Student: The target is 60S ribosomal protein L22, with this sequence: MAPSVKARGTAQKAAMKGKAGAKGGKVTNKYTINCSQPVSDKIFDLSAFEKFLHERIKVEGRTGNLGDNVAISQVGDGKIEVITHIPFSGRYLKYLTKKFLKKQQLRDWLRVVSTSKGVYELRFFNVVNDEGDEDED

The starting minibinder is: SEEEREKKIRQLEEQKEQNTKIARKLLARYMEKKKKGEKVDEDEPPFIYKQLNKIDKKINKKLKELQ

In silico complex, binder last:
Amino acid sequence: MAPSVKARGTAQKAAMKGKAGAKGGKVTNKYTINCSQPVSDKIFDLSAFEKFLHERIKVEGRTGNLGDNVAISQVGDGKIEVITHIPFSGRYLKYLTKKFLKKQQLRDWLRVVSTSKGVYELRFFNVVNDEGDEDED
Amino acid sequence: SEEEREKKIRQLEEQKEQNTKIARKLLARYMEKKKKGEKVDEDEPPFIYKQLNKIDKKINKKLKELQ
């Protein structure tokens, strides 16, 4: 009698083989930067941030070379979504976000917080939020 | 150089103006929410002033060193 292949082994093993194959080629990642709070407070220009990312993200060592490899869009209310089809780290995106904040004189007011894998948020400083941040400046 | 020093002074003065503008926008947003009856954090205005004073203190120290 065949064991419970449907519940356990076959789906899991097939998924692992598929994952290994997919990971060996192009890497697709989705990143979200939630800027909704500072946009609502009218201190953050979301379109300027989107343009900054278009201009500063390096692909193959060159800026302005996004092509089909990196897609940047505004989603929802005050969020930026970055979809990448090349090796692209969340740390690099966080670095660029901090650089933009410094350029806009917002670094003293906002910090970039990783809320989950690939999801970042711009938060105001306060006493409660000064501790335990993975991505402190 | 004197030109570099004056450029730094102008940049610092611009930073002070921008930070005051940011604080005003944040306070205006807080008052707008309160007026509409929206839920507000009553600690937000003291925090905004505290942060502005902290930033201004750092900038004034740098200005004093340059002047």

Tutor: Every structure and binding outcome here is computed, and none is measured.

Student: Do the binder edits L26->H and Q51->T do anything to binding at all?

Tutor: Yes, they are predicted to weaken it greatly. In the parent sequence, L26 on helix 1 rests against the target's D41, W109 and F124, while Q51 on helix 2 touches W109 and hydrogen-bonds to the D108 backbone. The variant has no reliable placement, so either edit could be responsible.

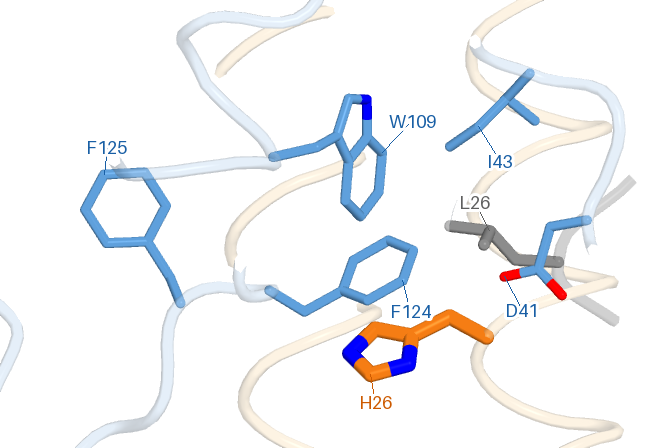
L26->H near the target's D41, W109 and F124, with the old side chain gray, the new one orange and target residues blue. Only one of the repeated predictions is pictured each time, with dashes for its possible hydrogen bonds; the text follows the consensus of the predictions, so the two can differ.

Student: Are K21->E and I22->L neutral together?

Tutor: No, they are predicted to be highly detrimental, leaving no dependable complex. On helix 1, K21 has no steady partner, but I22 nestles among the target's I43, L106 and W109. Isoleucine's shape may matter there, though the charge reversal could also hurt.

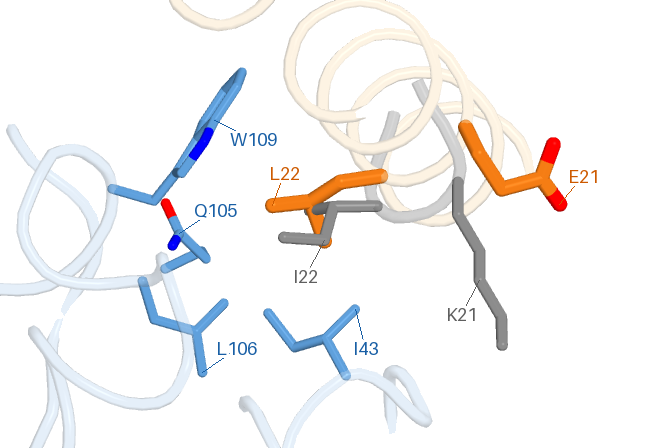
I22->L and K21->E beside the target's I43, L106 and W109.

Student: Judge K25->R with I48->Y: does binding drop?

Tutor: Yes, predicted binding drops. K25 on helix 1 hydrogen-bonds to the target's K42 backbone and leans on I43, whereas arginine only grazes that loop. On helix 2, tyrosine loses most of I48's contact with target W109. Both larger side chains seem to fit less well.

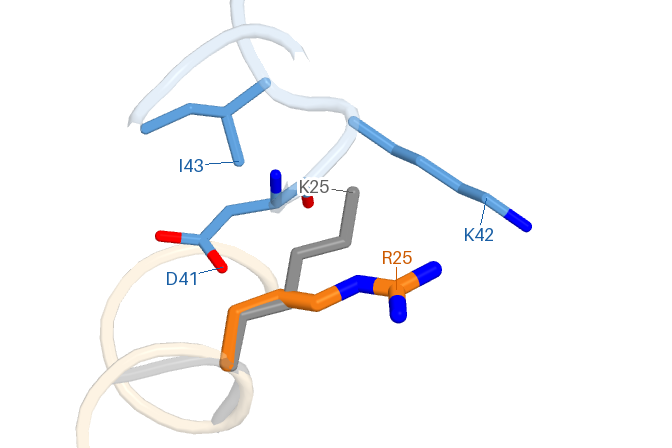
K25->R beside the target's D41, K42 and I43.

Student: What do A23->G and I55->V do to affinity?

Tutor: They lower predicted affinity. A23 on helix 1 and I55 on helix 2 both touch the target's W109. Glycine hardly reaches it and valine keeps only target D108, so the cost may be a less covered tryptophan.

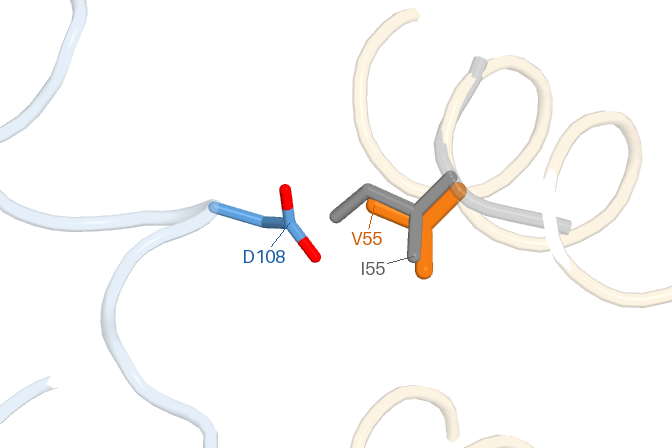
I55->V beside the target's D108.

Student: Do Q15->K, A23->G and F47->L affect binding at all?

Tutor: Not really, the prediction is neutral. Helix 1 loosens its contacts with the target's Q105 and W109, and on helix 2 leucine gives up F47's contacts with target F125 and N126. These losses don't explain the tie, but A23->G is evidently tolerable in some combinations. The parent sequence stays.

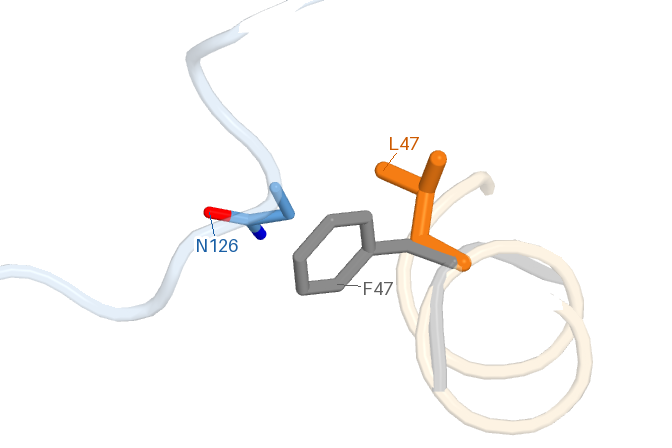
F47->L near the target's N126.

Student: Is the combination of I22->F, K50->R and L52->F neutral?

Tutor: No, it is modelled as very harmful, with no convincing bound arrangement. I22 and helix 2's L52 both meet the target's W109, while K50 has no stable contact. The added rings may crowd the tryptophan.

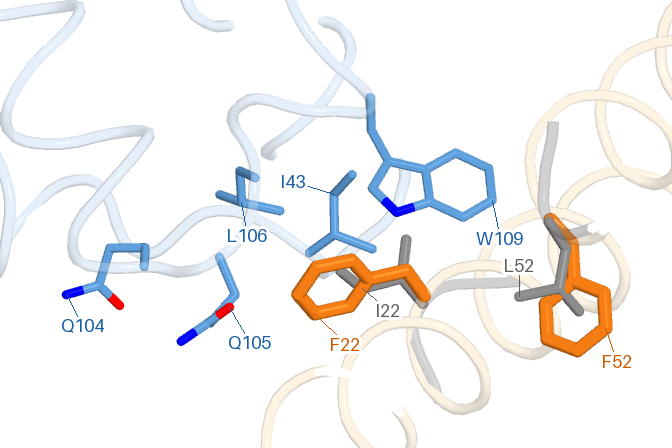
I22->F and L52->F overlaid on the earlier complex, near the target's I43, L106 and W109.

Student: With K25->L, F47->Y and I48->V, does binding drop?

Tutor: Yes, steeply in the prediction, and the binder's position becomes uncertain. Leucine cannot make K25's hydrogen bond to the target, tyrosine adds a hydroxyl near target F125 and N126, and valine offers target W109 less surface. Their effects can't be separated.

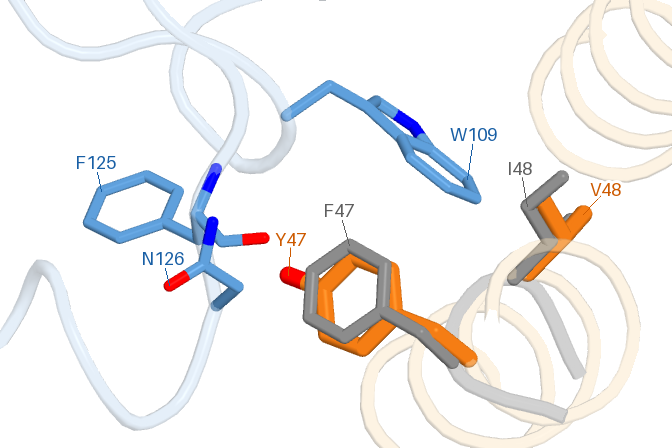
F47->Y and I48->V overlaid on the earlier complex, near the target's W109, F125 and N126.

Student: What do A23->F, F47->M and I55->L do to affinity?

Tutor: They lower expected affinity sharply, and no trustworthy complex emerges. A large ring may not fit where A23 meets the target's W109, but the edits also reshape contacts at binder positions 47 and 55.

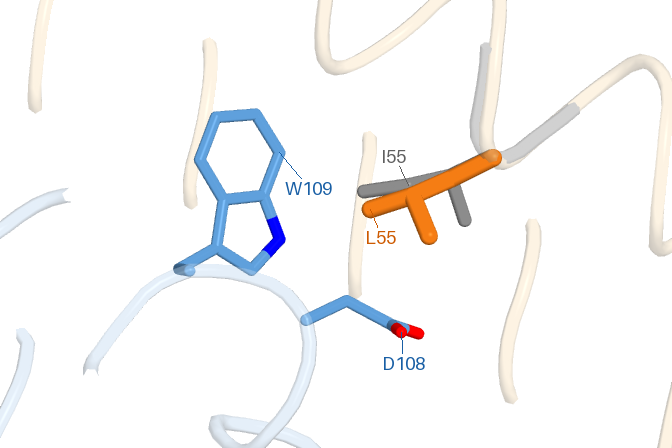
I55->L overlaid on the earlier complex, near the target's D108 and W109.

Student: Do K33->R and E44->R do anything to binding?

Tutor: Yes, they are predicted to strengthen it greatly. Neither original residue steadily contacts the target. Now R33 on helix 1 hydrogen-bonds to the target's S40, R44 on helix 2 lies against its F124, and both form salt bridges with its D41. Long, positive side chains plausibly suit this acidic spot. This becomes the parent sequence.

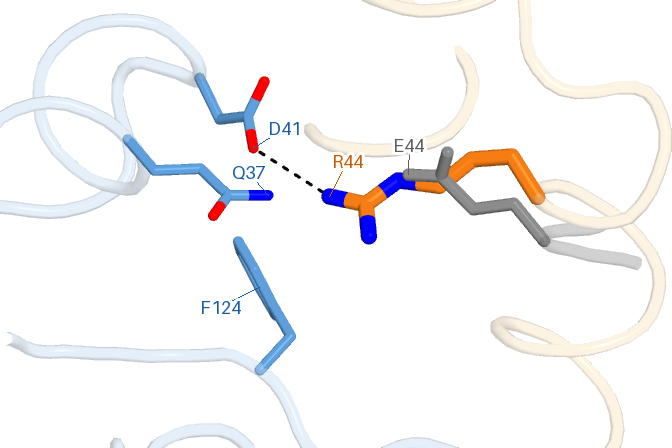
E44->R beside the target's Q37, D41 and F124.

Student: Are K25->Q and R29->V neutral as far as binding goes?

Tutor: No, they are predicted to be beneficial, and both carry forward. Q25 keeps the target's I43 and adds contact with K42. V29 on helix 1 sits against target D41 and K42, and the hydrogen bond to the target's S40 backbone passes from R29 to R33. Shedding positive charge near K42 may help.

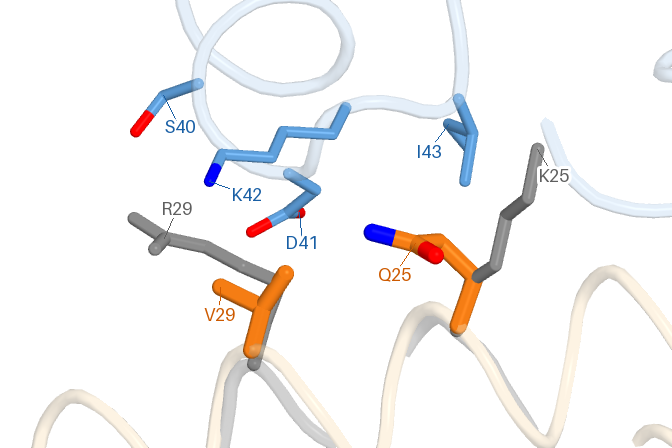
R29->V and K25->Q beside the target's S40, D41, K42 and I43.

Student: Judge N19->I, V29->H and R44->K: does binding drop?

Tutor: Yes, predicted binding collapses, with no settled placement. On helix 1, isoleucine cannot make N19's hydrogen bond to the target's W109, and histidine is bulkier than V29. Lysine keeps R44's charge but lacks its flat end group for target F124. Any of these could matter.

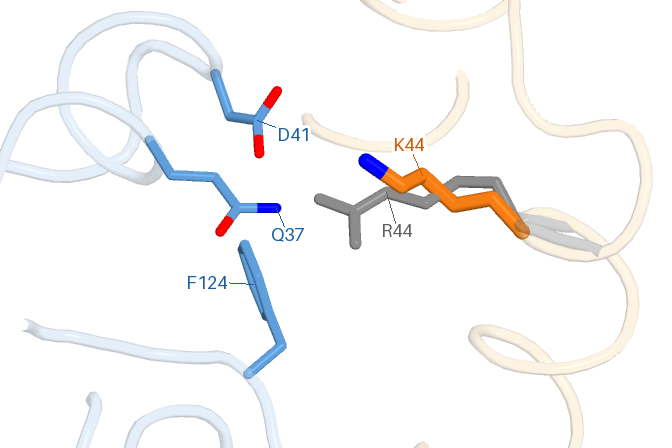
R44->K overlaid on the earlier complex, near the target's Q37, D41 and F124.

Student: What do E6->Q, K36->S and Q51->M do to affinity?

Tutor: They raise predicted affinity and join the parent sequence. Positions 6 and 36 on helix 1 have no steady target contact either way. M51 gives up glutamine's bond to the target's D108 backbone but spans W109, F125 and V127, a greasy surface suited to methionine. The binder's Q15 and N19 gain hydrogen bonds to D108, while its I48 leaves W109. Methionine is a likely contributor, though not tried alone.

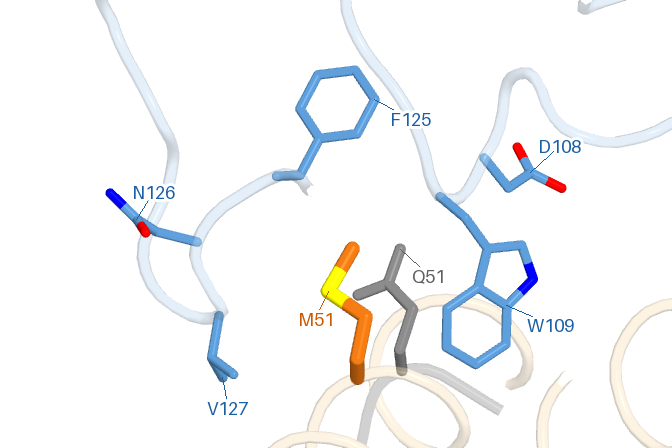
Q51->M beside the target's D108, W109, F125 and V127.

Student: Do I22->M and Q25->E change binding at all?

Tutor: Yes, the prediction is much weaker binding. M22 keeps the target's I43, L106 and W109, but E25 loses K42 and only brushes I43. Glutamate may dislike being near target D41, or methionine may fit the same neighbors less snugly.

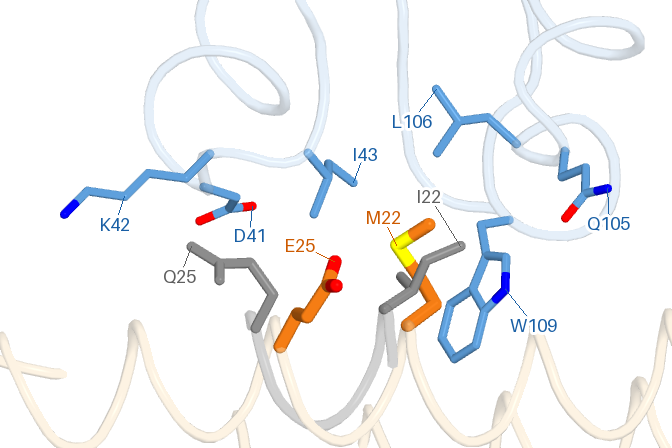
I22->M and Q25->E near the target's K42, I43, L106 and W109.

Student: Are Q18->A and K50->M neutral?

Tutor: Yes, they are predicted to be neutral, so the parent sequence stays. Position 18 on helix 1 still touches the target's Q105, and position 50 keeps the contact it now has with V127. The binder's K54 gains a salt bridge to target D130 without evident benefit.

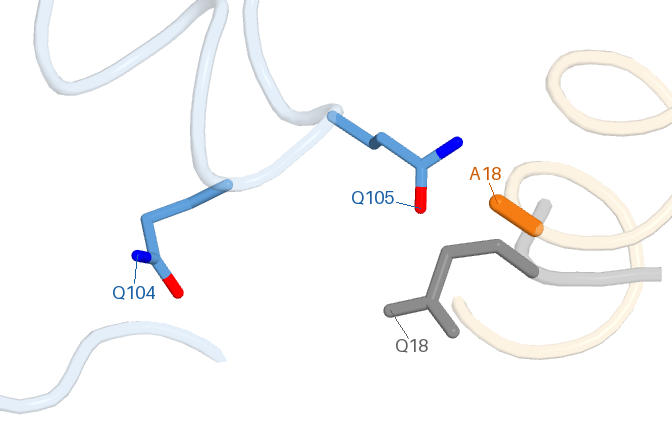
Q18->A beside the target's Q104 and Q105.

Student: With Q18->D and N19->R, does binding drop?

Tutor: Yes, modelled binding falls a long way. D18 still touches the target's Q105. R19 trades asparagine's hydrogen bonds to target D108 and W109 for a salt bridge to D108, which binder K58 also gains. But binder Q15 loses its bond to D108, and L52 leaves W109. Charge pairing apparently cannot replace that close fit.

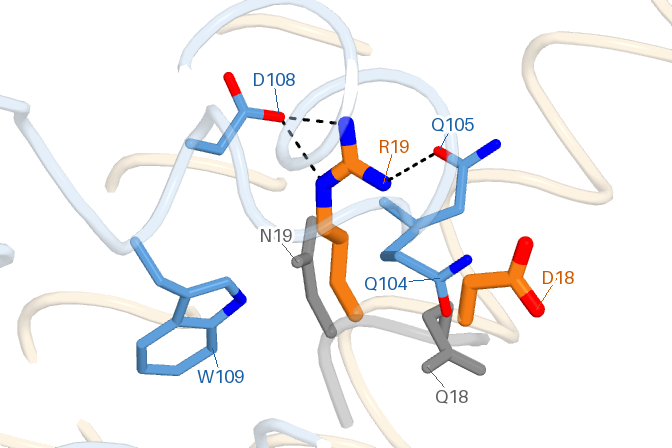
N19->R and Q18->D near the target's Q105, D108 and W109.

Student: What do Q25->S, L26->H and E32->Q do to affinity?

Tutor: They cut predicted affinity severely, leaving no credible complex. Serine shortens the reach toward the target's K42 and I43, histidine brings polarity beside its W109 and F124, and glutamine cannot keep the salt bridge between helix 1's E32 and target K42.

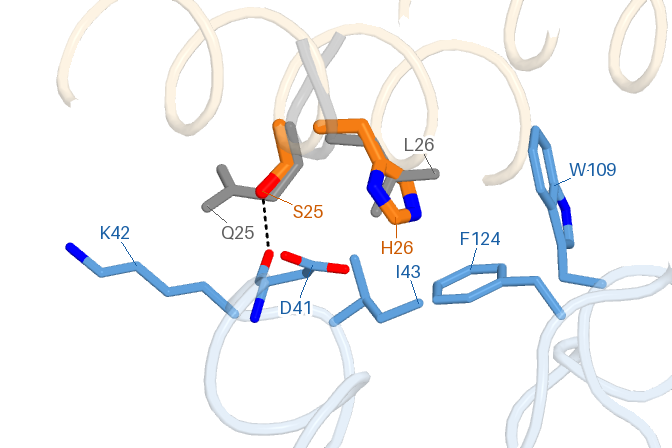
L26->H and Q25->S near the target's K42, I43, W109 and F124.

Student: Do I22->R, L26->F and E32->Q do anything to binding?

Tutor: Yes, they are expected to weaken it greatly. R22 bonds to the target's Q104 backbone but leaves I43, F26 loses target D41 and F124, and Q32 loses K42. The binder's I48 regains W109, but its Q25 slips off K42 and V29 off D41, suggesting that helix 1 sits less well.

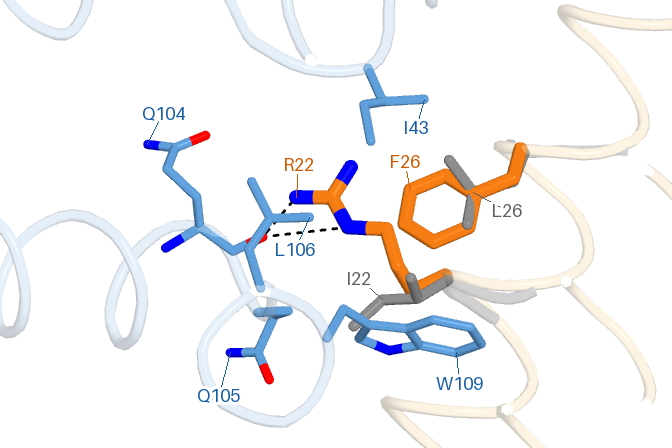
I22->R and L26->F near the target's I43, Q104, L106 and W109.

Student: Is the set L26->R, F47->L and K50->W neutral?

Tutor: No, it is predicted to be detrimental. R26 keeps leucine's neighbors and adds a salt bridge to the target's D41, and W50 stays on target V127. However, binder positions 47 and 44 both lose target F124. Uncovering that ring, or burying charge near it, may be the cost.

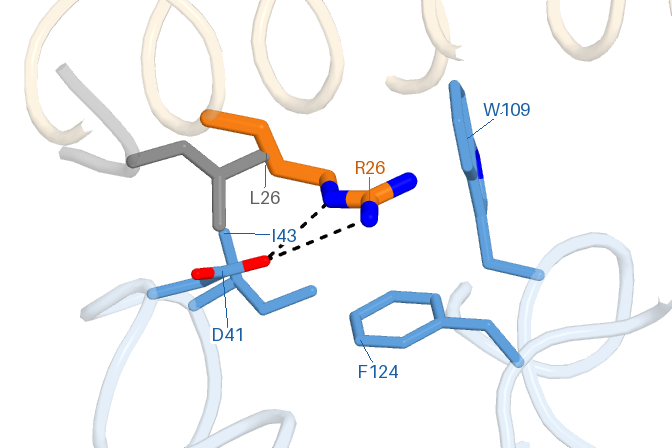
L26->R beside the target's D41, I43, W109 and F124.

Student: Judge R33->E with L52->I: does binding drop?

Tutor: No, predicted binding holds steady, and the parent sequence stays. I52 still meets the target's W109, but E33 loses arginine's bonds to target S40 and D41, and binder M51 leaves target F125. The contacts don't explain the tie, although it suggests R33 is dispensable here.

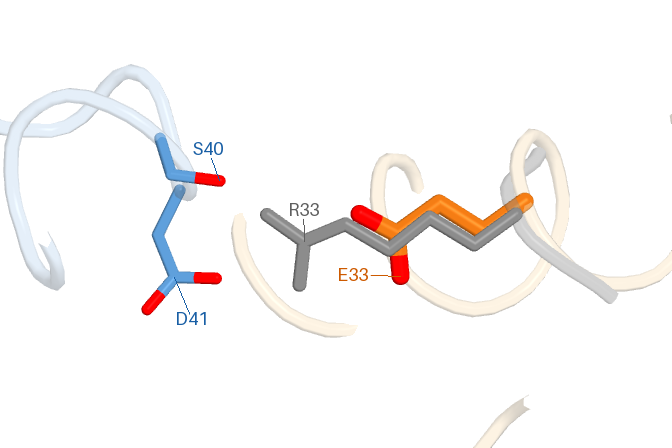
R33->E beside the target's S40 and D41.

Student: Which design comes out best?

Tutor: The one carrying E6->Q, K25->Q, R29->V, K33->R, K36->S, E44->R and Q51->M. It has a confidently modelled interface and is predicted to bind far better than the start. Its sequence is: SEEERQKKIRQLEEQKEQNTKIARQLLAVYMERKKSGEKVDEDRPPFIYKMLNKIDKKINKKLKELQ

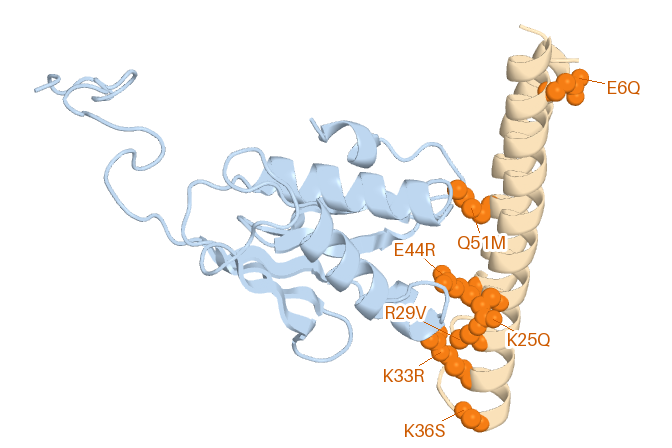
The final complex, with the target pale blue, the binder pale orange and side chains that differ from the start as orange spheres.

Student: What does this target want from a binder?

Tutor: The predictions favor a snug, mostly nonpolar cover for the target's W109 and nearby I43, L106, F124 and V127. The binder supplies it with I22, A23, L26, F47, M51, L52 and I55. Around that core, they favor N19 and Q15 hydrogen-bonding to target D108, uncharged Q25 and V29 with acidic E32 beside target K42, and arginine at 44 reaching target D41 and F124. Binder positions 18, 33 and 50 look more tolerant.

They disfavor replacing I22 or L26, adding bulky rings around the target's W109, and trading close packing for extra salt bridges. Because every round combines edits, these preferences for individual positions remain inferences.